Editing a nanobody against a bacterial zinc-binding protein

The target is a bacterial zinc-binding protein, or possibly one domain of it. The binder, a nanobody, is modelled against a mostly helical site that mixes nonpolar and charged side chains.

Target sequence: MSVQCACSAAPKLVFSCSGAADVGEIADQAVRLVSREGRGKMFCLAGIGGRVSGIMRSTEAASGIVAVDGCPLNCARKSLEEAGFTEFKHVQLAALGLNKGQSAVTQESIRLVADSVNAMLDAV

Starting binder sequence: EVQLVESGGGLVQPGGSLRLSCAASGGTSDYYMWGWFRQAPGKEREFVAAIFTKSGRTAYADSVKGRFTISADNSKNTAYLQMNSLKPEDTAVYYCAKYRFTDKTDWGQGTLVTVSS

This is the structural model for those sequences.
């Protein structure tokens, strides 16, 4: 019997951009929702940017990675790529019709992004 | 290569109904969601509705919630948008989309819906 923890396989990680605009808020809130629901674990993008050793090691061990970007700069994607992570799925909010400066932060928009992230997590 | 073809657009009076279809050909099973978008003259393309292919969960823009219903028939590789209680504000070119598990989204050519008395 595997009794060390409920997640004996390495977790699936989700990284959100940290942009201040409406789409960044939607991305952040969606990833937090995914994490609270237990489908993946929100992880610290700033730790990737800073090469924080614990964050890097956990990310190297992850069973799958999804990056979520609100703004077109793709900060989450680029941060992971610069740190040497090339195998991940990507959700870009503009592709879902959520454009910077034009996207109300609502439960519906957050749910749409969270459902997209969950679909990606099932494919990693 | 995936090709998406929308149909069912036309001229309709306020309060009327239309049903749009989006048939996909080519490509296979690496999609997770259908979407419907619309673009009115002089405006940016806006989200209308989505349906997730596995779960069947749906999402709608506030402006259409309760009036529009998205559905899909995965065996026919087709999505539908039932539009009821149409308003002049719904006049737009309607586009369907299929979302891949990669970064790419496939788009149709669009079908015009005009709501005018």
């Amino acid at each position: 019997m595997s009794v060390q923890c409920a997640c004996s396989a390495a977790p699936k990680l989700v990284f959100s951009c940290s942009g201040a605009a409406d789409v960044g808020e939607i991305a952040d809130q969606a990833v937090r929702l995914v994490s609270r629901e237990g489908r993946g674990k929100m992880f610290c993008l700033a730790g990737i940017g800073g090469r924080v050793s614990g964050i890097m090691r956990s990310t190297e061990a992850a069973s799958g990675i999804v990056a979520v970007d609100g703004c077109p700069l793709n900060c989450a994607r680029k941060s992971l790529e610069e740190a040497g992570f090339t195998e991940f799925k990507h959700v870009q909010l503009a592709a879902l019709g959520l454009n910077k400066g034009q996207s109300a932060v609502t439960q519906e928009s957050i749910r749409l992004v969270a459902d997209s992230v969950n679909a990606m997590l099932d494919a990693v | 290569e995936v090709q998406l073809v929308e149909s069912g657009g036309g001229l309709v009076q306020p309060g009327g109904s239309l049903r749009l279809s989006c048939a996909a050909s080519g490509g296979t099973s690496d999609y997770y969601m259908w979407g419907w978008f619309r673009q009115a003259p002089g405006k940016e393309r806006e989200f209308v509705a989505a349906i997730f292919t596995k779960s069947g969960r749906t999402a709608y823009a506030d402006s259409v919630k309760g009036r529009f219903t998205i559905s899909a028939d995965n065996s026919k590789n087709t999505a539908y948008l039932q539009m009821n209680s149409l308003k002049p504000e719904d006049t737009a070119v309607y586009y369907c989309a299929k979302y891949r598990f990669t970064d790419k989204t496939d788009w149709g050519q669009g079908t015009l819906v005009t709501v005018s008395s």

Every structure and outcome here is a computed view of the interface, not a laboratory measurement. Residues are numbered sequentially along each chain, not by an antibody scheme. Each round edits the best binder so far, called the parent.

The edit A59N replaces a CDR2 alanine that just grazes target Leu112. Would you expect it to improve, impair or maintain predicted binding? Predicted binding is severely impaired, and the parent stays. The variant has no reliable pose, so its contacts are unknown. A larger, polar amide may sit badly against the leucine.

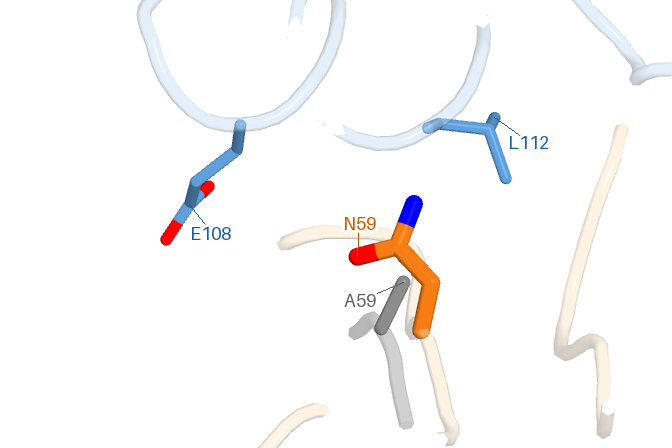
A59N near target Glu108 and Leu112, with the old side chain gray, the new one orange and target residues blue. Only one of the repeated predictions is pictured each time, with dashes for its possible hydrogen bonds; a bond that most other predictions lack is treated as absent in the text.

Binder Phe52, also in CDR2, rests against target Leu112, Asp115 and Ser116. Would you expect F52W to destabilise the complex? Yes, the modelled complex is likely much less stable, and the edit is dropped. No dependable arrangement emerges. Tryptophan is still aromatic, so the trouble may lie in its bulk or shape.

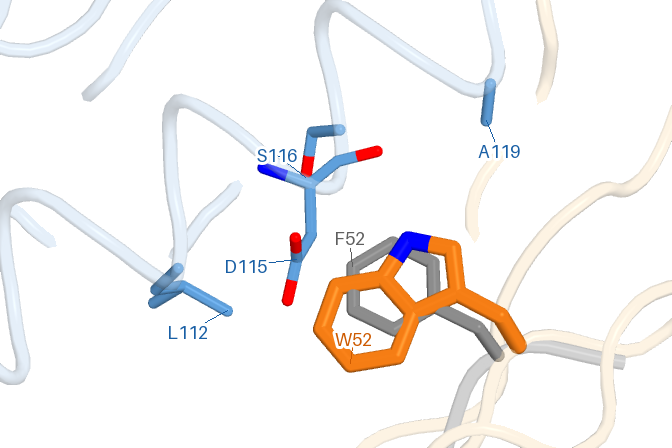
F52W beside target Leu112, Asp115, Ser116 and Ala119.

F52R+D103L replaces that same ring along with the CDR3 aspartate that forms a salt bridge to target Arg77. Is the pair expected to gain affinity? No, predicted affinity falls sharply, and neither edit is kept. The binder cannot be placed with confidence. Lost ring packing, a lost charge pair or both could be responsible.

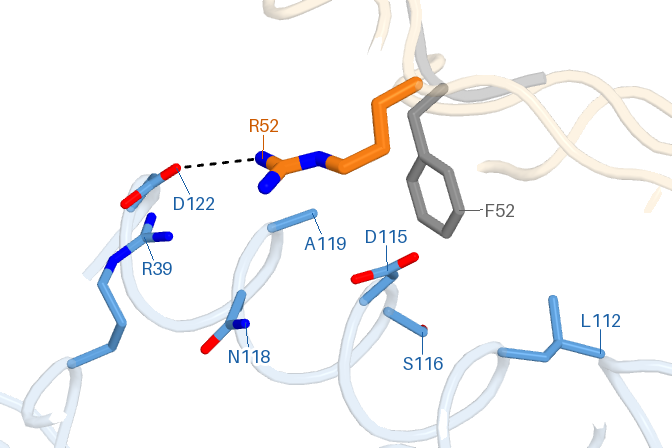
F52R with nearby target residues, including Leu112, Asp115, Ser116 and Ala119.

Binder Ala50 in CDR2 makes only glancing contact with target Leu112. Does A50Y improve, impair or maintain predicted binding? It is predicted to impair binding greatly, so alanine stays. The pose becomes uncertain, perhaps because a tyrosine ring cannot fit. A light contact need not mean there is space to fill.

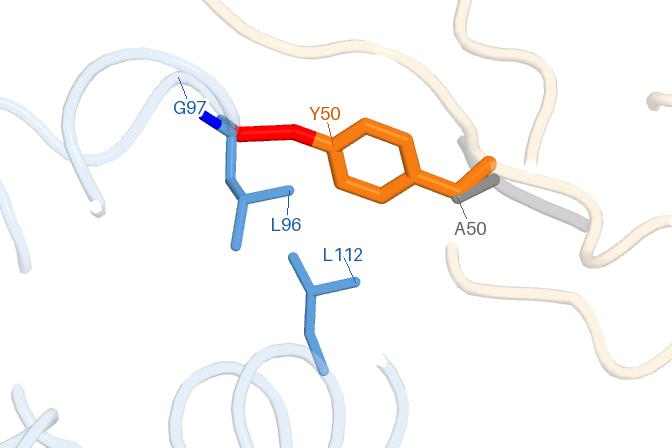
A50Y near target Leu96, Gly97 and Leu112.

In CDR1, binder Met33 also leans on target Leu112. Would M33E destabilise the complex? Yes, predicted stability drops steeply, and the parent stands. No trustworthy pose is found. Glutamate is costly to remove from water, and a leucine neighbour probably offers its charge nothing in return.

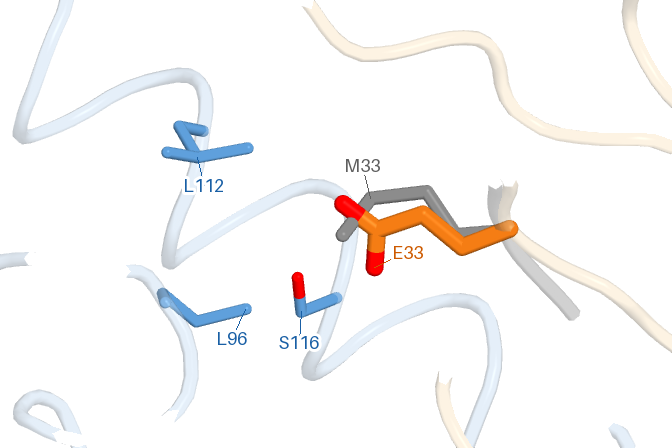
M33E laid onto the parent's pose, with target Leu96, Leu112 and Ser116.

F52R now comes alone, removing the ring that lies on target Leu112, Asp115 and Ser116. Is it predicted to be a gain-of-affinity edit? No, it greatly reduces predicted affinity and is discarded. Again the binder's placement is unresolved. Arginine could in principle pair with Asp115, but that apparently cannot replace the ring's packing. This edit would suffice to explain the loss with F52R+D103L, leaving the effect of D103L unknown.

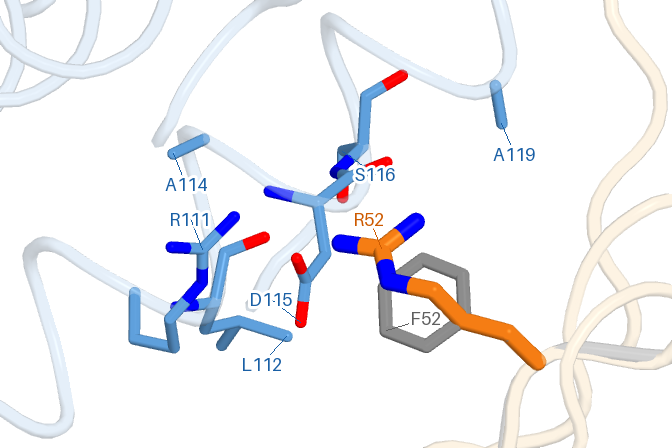
F52R laid onto the parent's pose, with target residues including Arg111, Leu112, Asp115 and Ser116.

Binder Tyr99 in CDR3 touches target Ala95 and Leu96 and hydrogen-bonds to the Ala95 backbone. Will Y99D improve, impair or maintain modelled binding? It is expected to impair binding badly and is left behind. There is no firm pose to inspect, but a short, charged side chain seems a poor cover for these nonpolar residues.

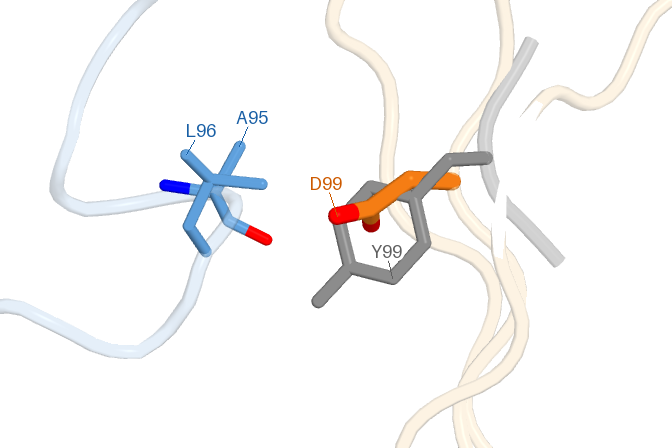
Y99D beside target Ala95 and Leu96.

W34M+F101Y changes a CDR1 tryptophan with no lasting target contact and a CDR3 phenylalanine lying on target Ala119, Met120 and Ala123. Would you expect the pair to destabilise the complex? No, the modelled complex is likely stabilised, and this variant becomes the parent. Binder Met34 makes no consistent contact either, while Tyr101 keeps target Ala119 and Ala123 but loses Met120. The contacts do not explain the gain, and neither edit can be credited alone.

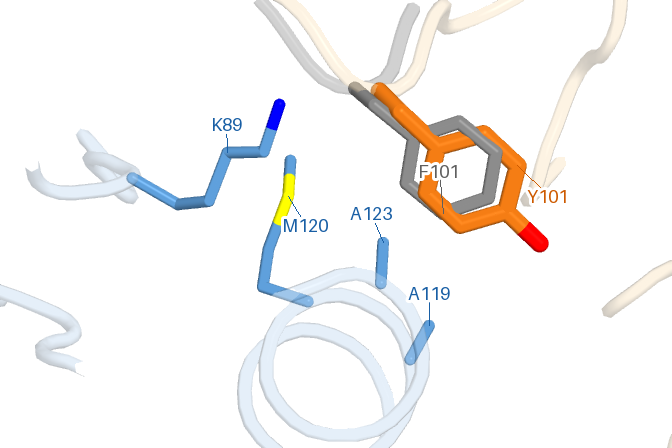
F101Y with target Lys89, Ala119, Met120 and Ala123.

Binder Thr105 in CDR3 has no regular contact with the target. Is T105V expected to gain affinity? Yes, predicted affinity improves, and the edit is carried forward. The valine just brushes target Ala95. Swapping a hydroxyl for a methyl may suit that nonpolar neighbour or help shape the loop, though so faint a contact is thin evidence.

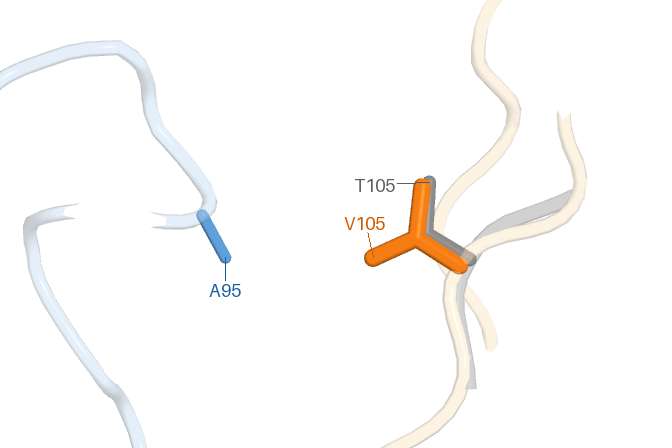
T105V near target Ala95.

Y99L replaces the binder tyrosine that covers target Ala95 and Leu96 and bonds to the Ala95 backbone. Does it improve, impair or maintain predicted binding? Predicted binding improves, and the edit joins the parent. The new leucine meets Leu96 without the hydrogen bond. Elsewhere, binder Met33 gains contact with target Leu96, and the binder's framework reaches target Asn99 through packing by Glu44 and a backbone hydrogen bond from Arg45. A smaller side chain may let the binder settle differently. Taken with Y99D, this suggests that nonpolar contact matters more here than the tyrosine's hydrogen bond.

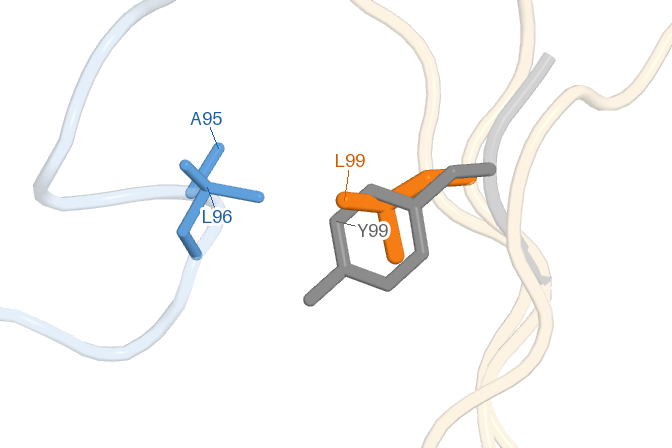
Y99L beside target Ala95 and Leu96.

Binder Arg57 in CDR2 lies against target Asp115 and forms a salt bridge with it, close to the like charge of target Arg111. Would R57K destabilise the complex? No, predicted stability stays about the same, and the parent keeps arginine. Lysine loses the packing but retains both the salt bridge and the nearby like charge, suggesting that either positive side chain can serve.

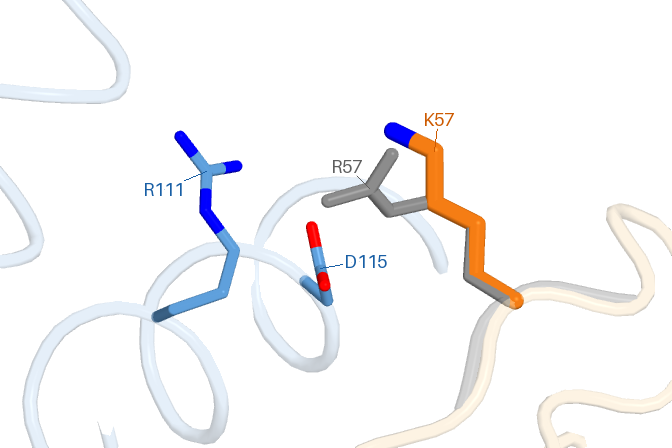
R57K with target Arg111 and Asp115.

Binder Tyr32 in CDR1 spans target Ser116, Ala119 and Met120. Is Y32L expected to be a gain-of-affinity edit? No, predicted affinity is far lower, so tyrosine remains. The variant finds no convincing pose. A branched leucine may be unable to cover this stretch of helix as a broad ring does.

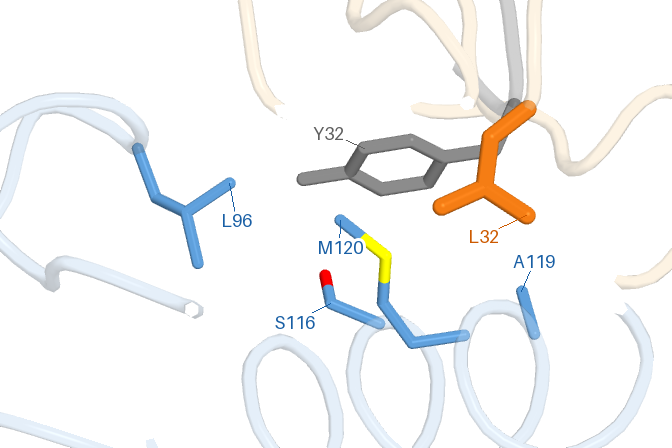
Y32L near target Leu96, Ser116, Ala119 and Met120.

F52L puts a smaller nonpolar side chain in place of the ring on target Leu112, Asp115 and Ser116. Will modelled binding improve, suffer or hold? It is predicted to suffer greatly, and the edit is dropped. The binder's position is left uncertain. With tryptophan, arginine and leucine all faring poorly, this spot seems to need phenylalanine's particular size and flat shape.

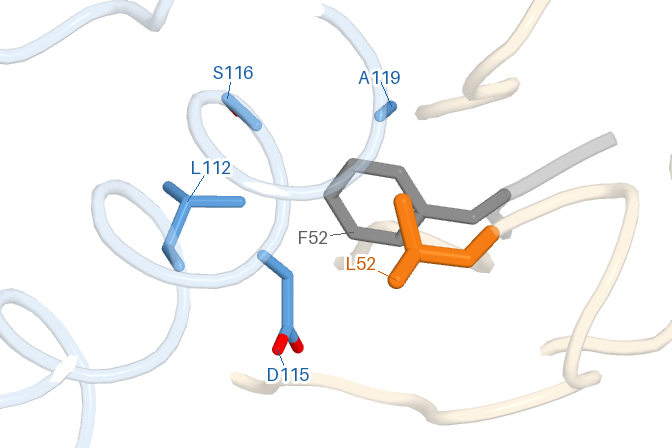
F52L beside target Leu112, Asp115, Ser116 and Ala119.

Y32L+D103N removes both the ring on target Ser116, Ala119 and Met120 and the charge paired with target Arg77. Would you expect a less stable complex? Yes, it is predicted to be much less stable, and the parent is unchanged. Binder Leu32 reaches only Ala119 and Met120. Binder Asn103 trades the salt bridge for hydrogen bonds to the backbone of target His90 and Gln92, and touches Val91 and Gln92. The framework loses its contacts with target Asn99 and the backbone hydrogen bond between binder Phe47 and target Gly97. The binder may have shifted, but Y32L is damaging alone, so the loss cannot be pinned on D103N.

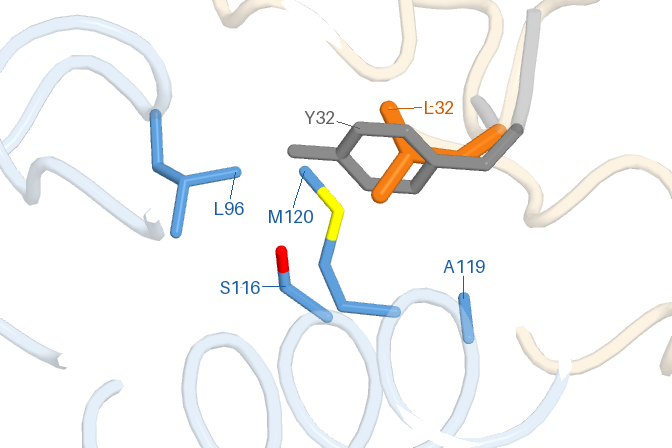
Y32L from the paired edit, with target Leu96, Ser116, Ala119 and Met120.

R57F replaces the binder arginine that pairs with target Asp115 and sits near target Arg111. Is it expected to gain affinity? No, predicted affinity falls a long way, and arginine stays. The ring lies against both target residues and removes the like-charge encounter, but the salt bridge is gone. Given that lysine is tolerated, the charge pair probably outweighs the added packing.

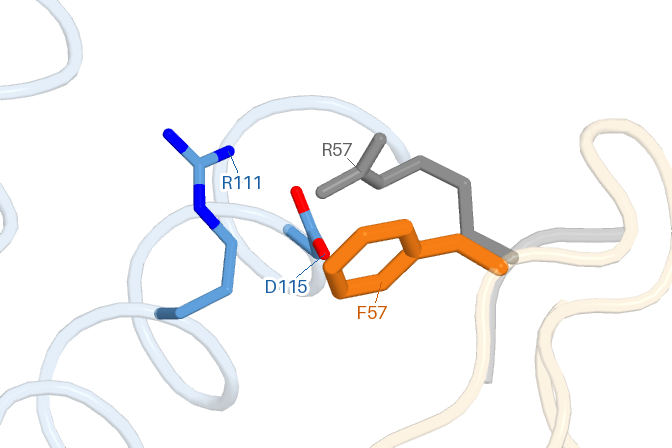
R57F with target Arg111 and Asp115.

The best design overall carries W34M+Y99L+F101Y+T105V. It has a confidently modelled interface and is predicted to bind far better than the starting nanobody.

Final binder sequence: EVQLVESGGGLVQPGGSLRLSCAASGGTSDYYMMGWFRQAPGKEREFVAAIFTKSGRTAYADSVKGRFTISADNSKNTAYLQMNSLKPEDTAVYYCAKLRYTDKVDWGQGTLVTVSS

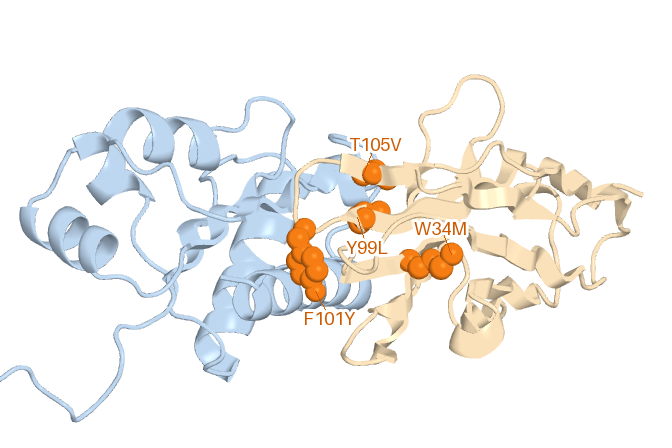
The final complex, with the target pale blue, the binder pale orange and side chains that differ from the start as orange spheres.

Against this target, the predictions favor aromatic rings along the helix from Leu112 to Ala123: tyrosine at binder position 32, phenylalanine at 52 and, less certainly, tyrosine at 101. Around target Ala95 and Leu96, they favor modest nonpolar side chains, with methionine at binder position 33, leucine at 99 and valine at 105. Target Asp115 is best met by a positive charge at binder position 57. Binder Phe37 and Phe47 add framework packing, while binder Lys65 and Asp103 pair with target Glu108 and Arg77, though none of these four is tested alone.

The predictions argue against negative charge at binder positions 33 and 99, tyrosine or asparagine in place of the small alanines at 50 and 59 respectively, leucine in place of the rings at 32 and 52, a bulkier or charged residue at 52, and trading the salt bridge at 57 for nonpolar contact.